The target was an SHSP domain-containing protein from Linum tenue: MVFFPNGTTEAEFANILNRNRGAIALSGAASMQRIGSGIGQMNIGESDGFYIFRVSLPGVSGSDDSFSCVVDPTGMVEMQGVSTTGEQVVEKPPQVFFMETRNLCPPGPFSIKFRLPGPVLPYQLRSSFVDGMFEGIVRRNS

The starting nanobody, numbered sequentially: QVQLQESGGGLVQAGGSLRLSCAASGNTFSYYHIGWYRQAPGKEREFVAAIYSSDIIDYADSVKGRFTISRDNAKNTVYLQMNSLKPEDTAVYYCASMNQKYWGQGTQVTVSS

Co-folded model of the target and the binder:
Amino acid sequence: MVFFPNGTTEAEFANILNRNRGAIALSGAASMQRIGSGIGQMNIGESDGFYIFRVSLPGVSGSDDSFSCVVDPTGMVEMQGVSTTGEQVVEKPPQVFFMETRNLCPPGPFSIKFRLPGPVLPYQLRSSFVDGMFEGIVRRNS
Amino acid sequence: QVQLQESGGGLVQAGGSLRLSCAASGNTFSYYHIGWYRQAPGKEREFVAAIYSSDIIDYADSVKGRFTISRDNAKNTVYLQMNSLKPEDTAVYYCASMNQKYWGQGTQVTVSS
């Protein structure tokens, strides 16, 4: 028997899924998140004269010429890219699949704009793009 | 993709002026966020000035009051007007997108004493 968080037993969990056909059952860390496209959800942090920001970008290539992130001196961050996760037809020869649901971000170009808590030195931005997450660290200007 | 081309460098006497141009083509995003950097022999490349899509302008302390950055959106060109030039301003000047992915080939500025 697998023990689930919140005192739910495996049998109780299975019963929830069976009674609510098409429903989604979440537990643990997954129950603390919003269900949806996932693109553009972010966390912003601060330490020792720096800001850090992390932006969820599943299905986005950081090495593509279409992807860009710029920070201006006021702390405005502008990101652009292309989503690839929400295709309706997926070919896996000899099979072709038509998606029954549309819960992932539609394919195509996107733009995300947000502001850090204060002004920054944009030319000192350090960034990485790993595992579907863009991370930027930038020095505060104050 | 973005392509950047500098022009306007040259030799000038101390106290003189030059105007550098950076012509940009390609991705629309890069047209809005262009900066100038410079590198003197044996030194690290350093920030000089930038102009952002929000018309925010930023200057390094060493050039404030002497250099002016501007743009002409119709020509997709960013300008750096350099006045009151000093020998310390001698360097290769590069224009770049502010995401630092795209750089021009550089233009030499030499200020003689």
């Amino acid at each position: 028997m697998v023990f689930f968080p919140n005192g739910t037993t495996e049998a109780e969990f299975a019963n929830i899924l069976n009674r609510n056909r098409g429903a989604i059952a979440l537990s643990g860390a997954a129950s603390m998140q919003r269900i949806g496209s996932g693109i553009g959800q972010m966390n912003i942090g601060e330490s020792d004269g720096f800001y850090i920001f992390r932006v969820s970008l599943p299905g986005v290539s950081g090495s593509d010429d279409s992807f860009s992130c710029v920070v201006d001196p006021t702390g405005m961050v502008e990101m652009q890219g292309v989503s690839t996760t929400g295709e309706q037809v997926v070919e896996k020869p000899p099979q072709v699949f038509f998606m029954e649901t549309r819960n992932l971000c539609p394919p195509g170009p996107f733009s995300i704009k947000f502001r850090l808590p204060g002004p920054v030195l944009p030319y000192q931005l350090r960034s990485s793009f790993v595992d579907g997450m863009f991370e930027g660290i930038v020095r505060r200007n104050s | 993709q973005v392509q950047l081309q500098e022009s306007g460098g040259g030799l000038v006497q101390a106290g003189g002026s030059l105007r550098l141009s950076c012509a940009a083509s390609g991705n629309t995003f890069s047209y809005y966020h262009i900066g100038w950097y410079r590198q003197a022999p044996g030194k690290e490349r350093e920030f000089v000035a930038a102009i952002y899509s929000s018309d925010i302008i930023d200057y390094a302390d060493s050039v404030k009051g002497r250099f002016t950055i501007s743009r002409d959106n119709a020509k997709n060109t960013v300008y750096l007007q350099m006045n009151s030039l000093k020998p310390e301003d001698t360097a290769v000047y590069y224009c770049a997108s502010m995401n630092q992915k795209y750089w021009g080939q550089g233009t030499q500025v030499t200020v003689s004493s």

All structures and binding changes here came from computational prediction, with nothing measured at the bench.

The first variant, F29M/Y52I/S54E/Y102F, came out far behind the starting nanobody in the prediction. Originally, binder F29 lay against target S68, V70, E78 and Q80, and binder Y52 against target D72, P73 and P122. Binder S54 and Y102 hydrogen-bonded to target D72 and D65, respectively. The variant could not be placed reliably, perhaps because it removed those hydroxyls and put a glutamate near an aspartate.

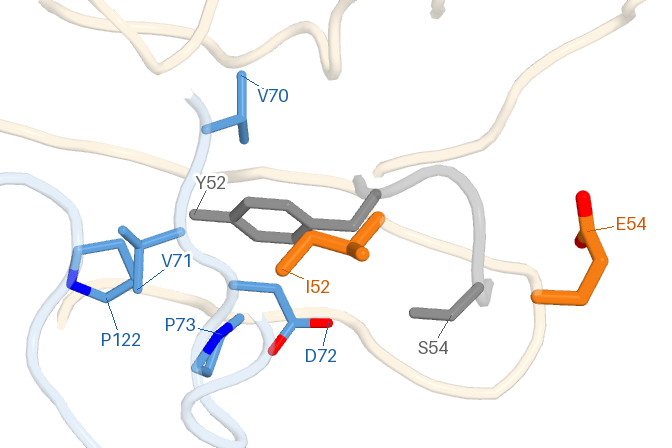
Y52I/S54E is overlaid on the earlier pose near target D72, P73 and P122, with old side chains gray, new ones orange and target residues blue. The close-ups each come from a single predicted structure, whose polar contacts are dashed; the discussion ignores those that don't recur across predictions.

With I56N/N99S, predicted binding was much weaker. I56 in CDR2 had rested on target P73, while N99 in CDR3 only grazed the target. No trustworthy pose emerged, but a polar amide is plausibly a poor partner for a proline ring.

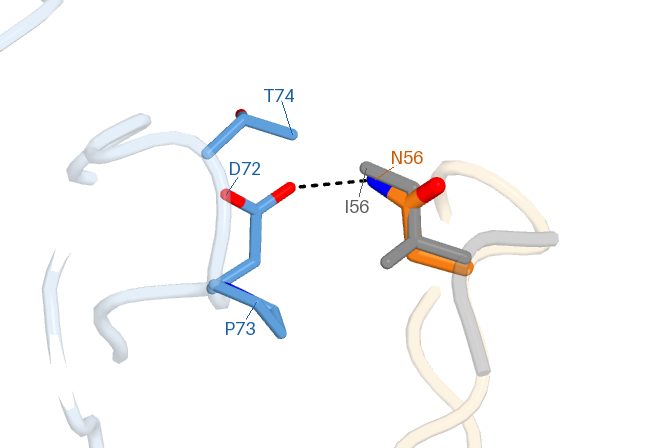
I56N is shown with target D72, P73 and T74.

Y52L/I56V produced a large predicted loss. Both CDR2 residues had touched target P73, and the variant's placement was uncertain. Since both replacements were hydrophobic but smaller, this patch may need reach or an aromatic ring.

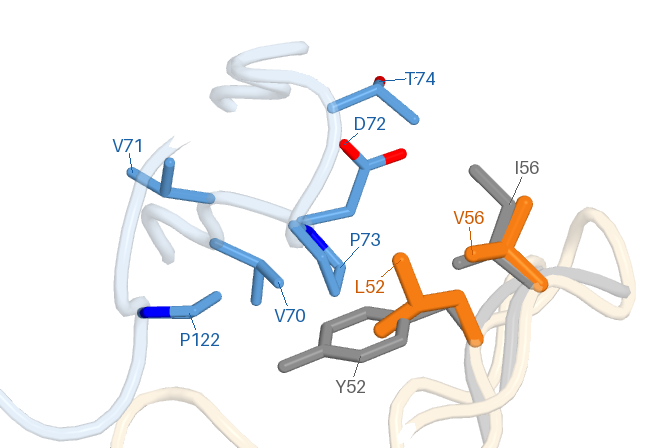
Y52L/I56V is overlaid on the earlier pose around target D72, P73 and P122.

H33E/N99Q came out far ahead in the prediction and became the incumbent. In CDR1, E33 leaned on target V70 as the histidine had. The longer Q99 hydrogen-bonded to the backbone of target V71 and P122 and met target L125, while binder M98 gained contact with target S68. That extra reach could explain the gain, though neither replacement was tested alone.

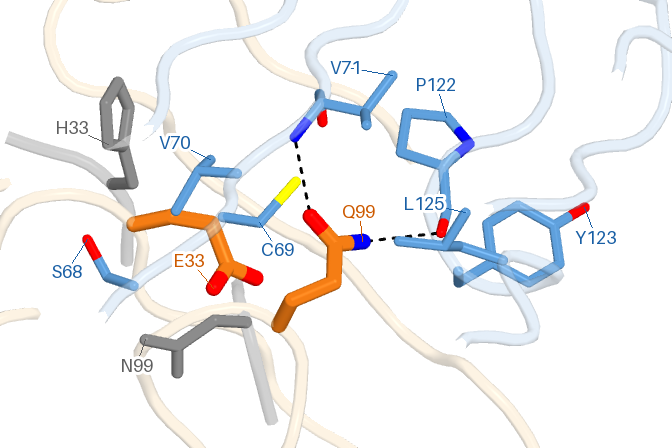
H33E/N99Q appears with target V70, V71, P122 and L125.

T28A/Y32H/E33Y/Q100R was far inferior by the score. Binder position 28 still lacked a steady contact, 32 remained marginal, and 33 stayed on target V70. Binder R100 kept the hydrogen bond to target Y123's backbone and added one to L125's. These contacts did not explain the loss.

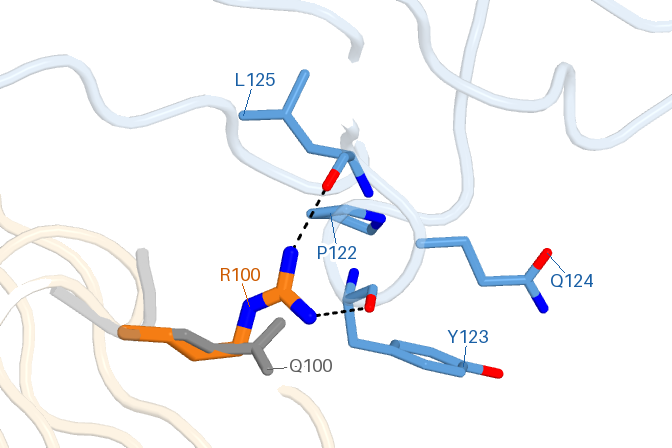
Q100R is shown beside target Y123, Q124 and L125.

S54T/Y102S was predicted to be very harmful. The incumbent's S54 only brushed target D72, whereas its Y102 both lay against and hydrogen-bonded to target D65. Serine may have been too short to do either, but there was no dependable pose to check.

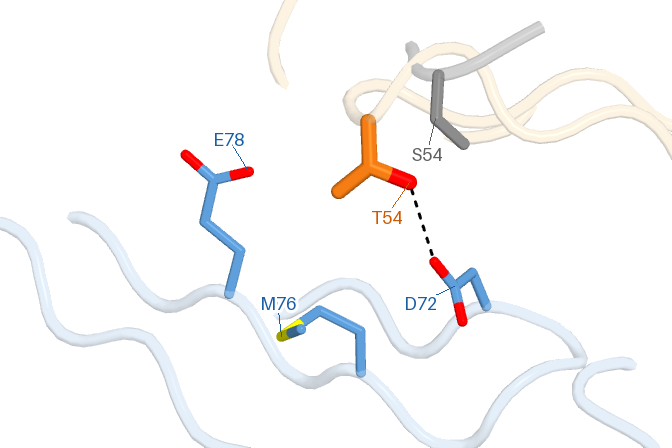
S54T appears with target D72, M76 and E78.

Y32F/S54Y/Q99N/Y102F fell far behind in the prediction. It shortened binder Q99, which had bonded to the target backbone, removed the hydroxyls at 32 and 102, and added bulk near target D72. With no reliable placement, the cause stayed open.

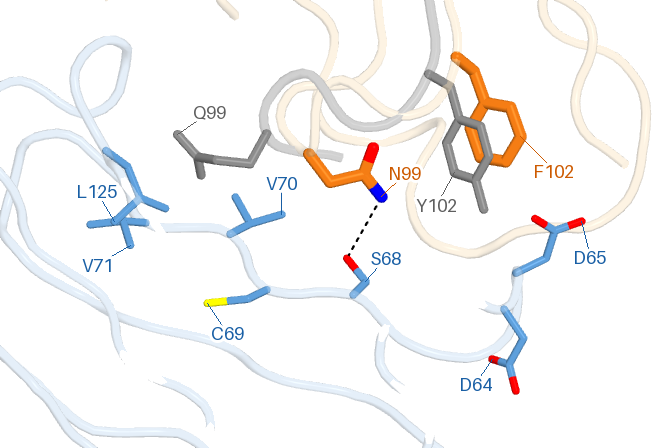
Q99N/Y102F is shown with target D65, V71 and L125.

Predicted binding was stronger with Y32K/M98N/Q99N/Y102H, which became the incumbent. Where binder Y32 had hardly reached the target, K32 lay across target V70 and formed a salt bridge with E78. Lysine suits such a spot, offering a hydrocarbon stem and a positive tip. Binder position 98 shifted from target S68 to V70, and 102 from target D65 to D64. Binder N99 kept the bond to target V71's backbone but not P122's, and binder K101 lost its bond to target D64. The salt bridge was a plausible contributor, but was not isolated.

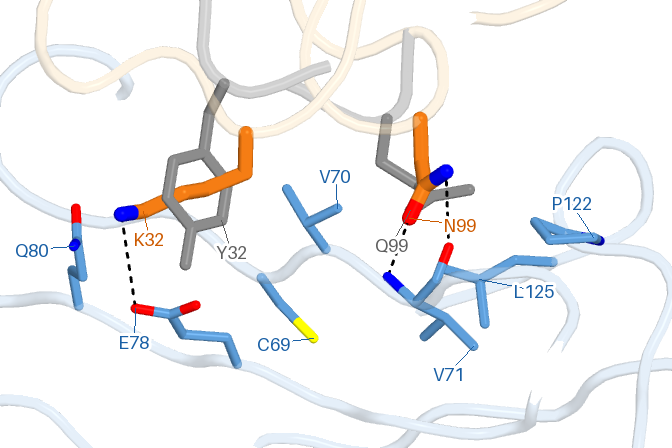
Y32K/Q99N appears with target V70, V71, E78 and L125.

D58Y/N99Q was inferior by the score. In CDR2, Y58 extended the aspartate's contact with target P73 to P122 and Y123. Binder Q99 still bonded to target V71's backbone but left L125. Glutamine had been part of an earlier gain, so its value may depend on its neighbors.

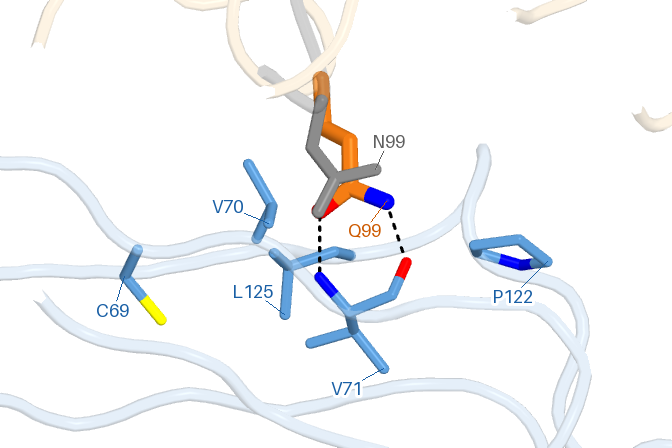
N99Q is shown with target V70, V71 and L125.

A large predicted loss followed S54G/I56S. Binder G54 made no steady contact, and S56 scarcely reached target P73, which isoleucine had covered. Binder D58 also left that proline, and binder K32 and Y52 came off target V70. As with I56N, losing hydrophobic bulk may have loosened the surrounding interface.

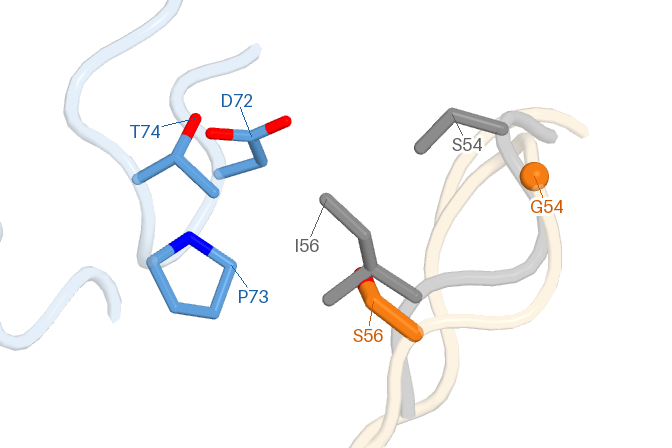
S54G/I56S appears near target D72, P73 and T74.

Y31I/D58Y gave a predicted gain and took over as the incumbent. Binder position 31 had no steady contact before or after, while Y58 again spread over target P73, P122 and Y123, rings well suited to an aromatic partner. Binder S30 and K32 picked up target Q80, although binder N99 lost its hold on target V70, V71 and L125. Y58 looked the likelier contributor, but it had lost when paired with N99Q, so the accompanying replacement evidently mattered.

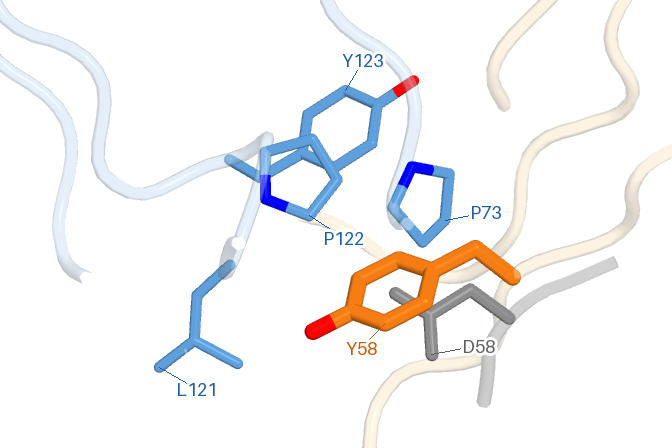
D58Y is shown with target P73, P122 and Y123.

S53R/I57T was predicted to be harmless, finishing about level, and the incumbent stayed. Neither CDR2 position engaged the target steadily before or after, which probably explained the tolerance.

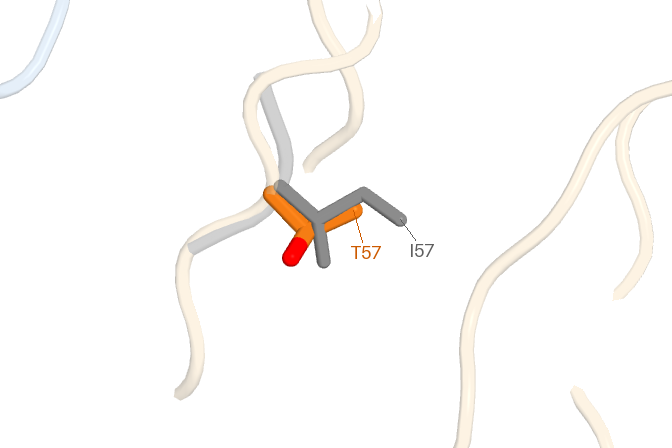
I57T is shown with no target residue close enough to draw.

Predicted binding was far weaker for K32L/S54L/N98H/N99G. Binder L32 still touched target V70, E78 and Q80 but could not form the salt bridge. Binder H98 stayed against target S68 without asparagine's hydrogen bond to it or its contact with V70. Binder positions 54 and 99 had been marginal, so the lost polar pairings were the likelier cause, along with bonds lost from binder E33 and Y52 to target Y123 and V71.

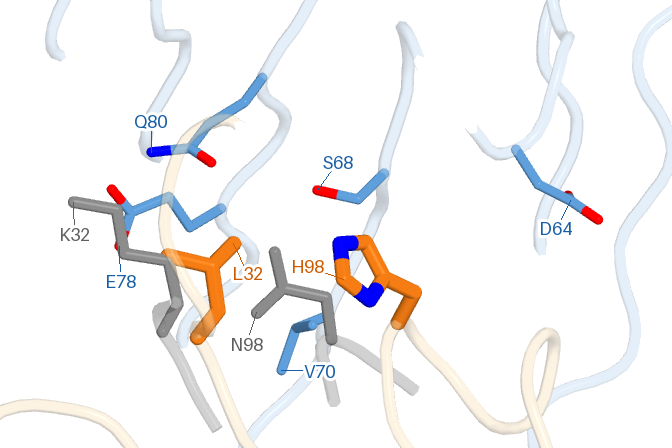
K32L/N98H appears with target S68, V70, E78 and Q80.

N98A/H102Y came out far behind in the prediction. Binder A98 lost the hydrogen bond to target S68 and only skimmed V70, while binder Y102 held target D65 much as histidine did in the incumbent. Elsewhere, binder K32 no longer nestled against target E78 and Q80, and binder E33 sat near the like-charged target E78. This suggested that the alanine had unsettled the fit.

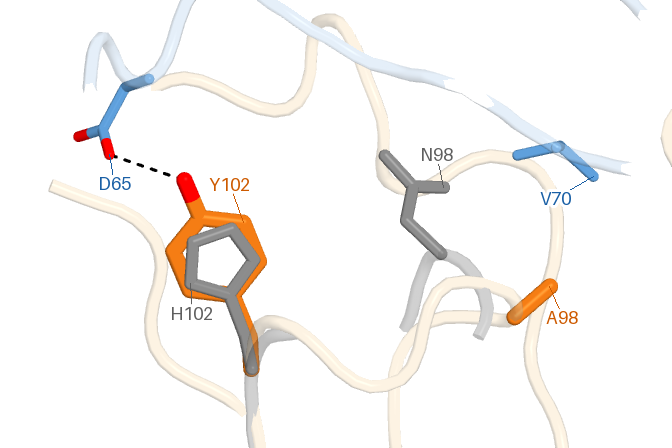
N98A/H102Y is shown near target D65 and V70, with the old binder overlaid on the new pose.

A50V/Y52V was predicted to be very harmful. Binder A50 had touched target Y123, and binder Y52 had spanned target V70 through P73, hydrogen-bonding to V71's backbone and to Y123. The variant had no credible pose. Valine may have been too small at 52, too bulky at 50, or both.

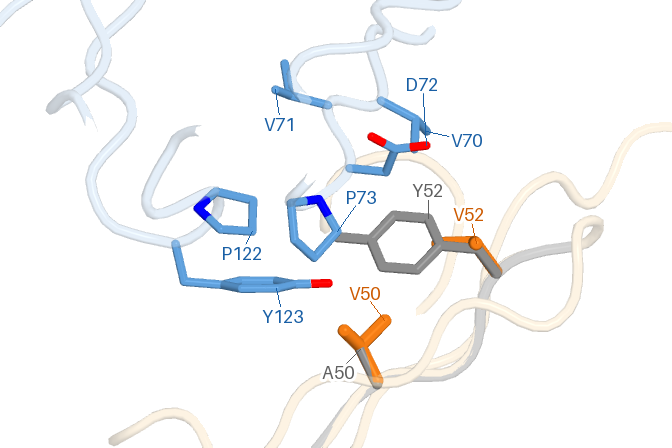
A50V/Y52V is overlaid on the earlier pose by target V70 through P73 and Y123.

Y52F/S53R left predicted binding about unchanged, and the incumbent was kept. Binder F52 gave up tyrosine's hydrogen bonds yet covered target V70 through P73 and Y123, while binder R53 found no steady partner. The ring therefore seemed to matter more than its hydroxyl.

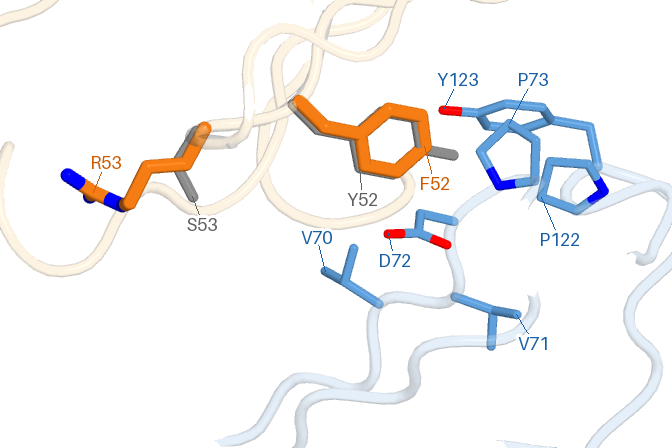
Y52F/S53R appears with target V70 through P73 and Y123.

The best design overall, far ahead of the start in the prediction and with a confidently modelled interface, carried Y31I/Y32K/H33E/D58Y/M98N/Y102H: QVQLQESGGGLVQAGGSLRLSCAASGNTFSIKEIGWYRQAPGKEREFVAAIYSSDIIYYADSVKGRFTISRDNAKNTVYLQMNSLKPEDTAVYYCASNNQKHWGQGTQVTVSS

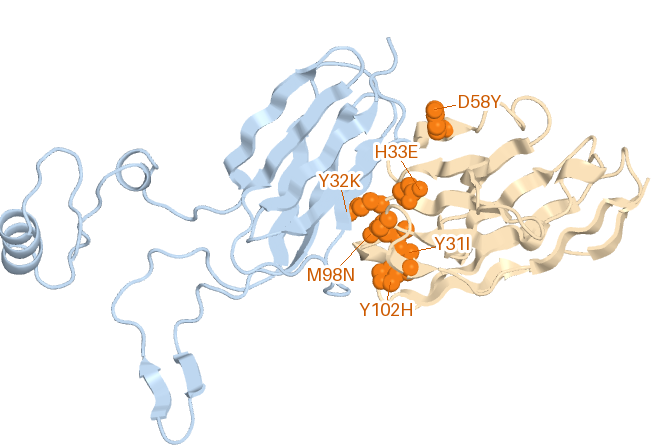
The whole final complex has the target in pale blue, the binder in pale orange and side chains changed from the start as orange spheres.

The predictions favored covering target V70, P73, P122 and Y123 with rings and hydrophobic side chains: tyrosine or phenylalanine at binder position 52, isoleucine at 56 and tyrosine at 58, supported by binder Y37, F47 and A50. Around that patch they favored matched polar partners, with binder K32 facing target E78, binder E33 bonding to target Y123 and binder N98 to target S68. Binder K101 and H102 held the target loop around D65.

Binder positions 53 and 57 tolerated the replacements tried, while the choice of amide at 99 appeared to depend on context. The predictions disfavored aliphatic residues at 52, small polar ones at 56, phenylalanine or serine at 102, and giving up K32 or N98. Every variant that replaced binder S54 also fell behind. All of these replacements came in combinations, so each single-position preference remains an inference.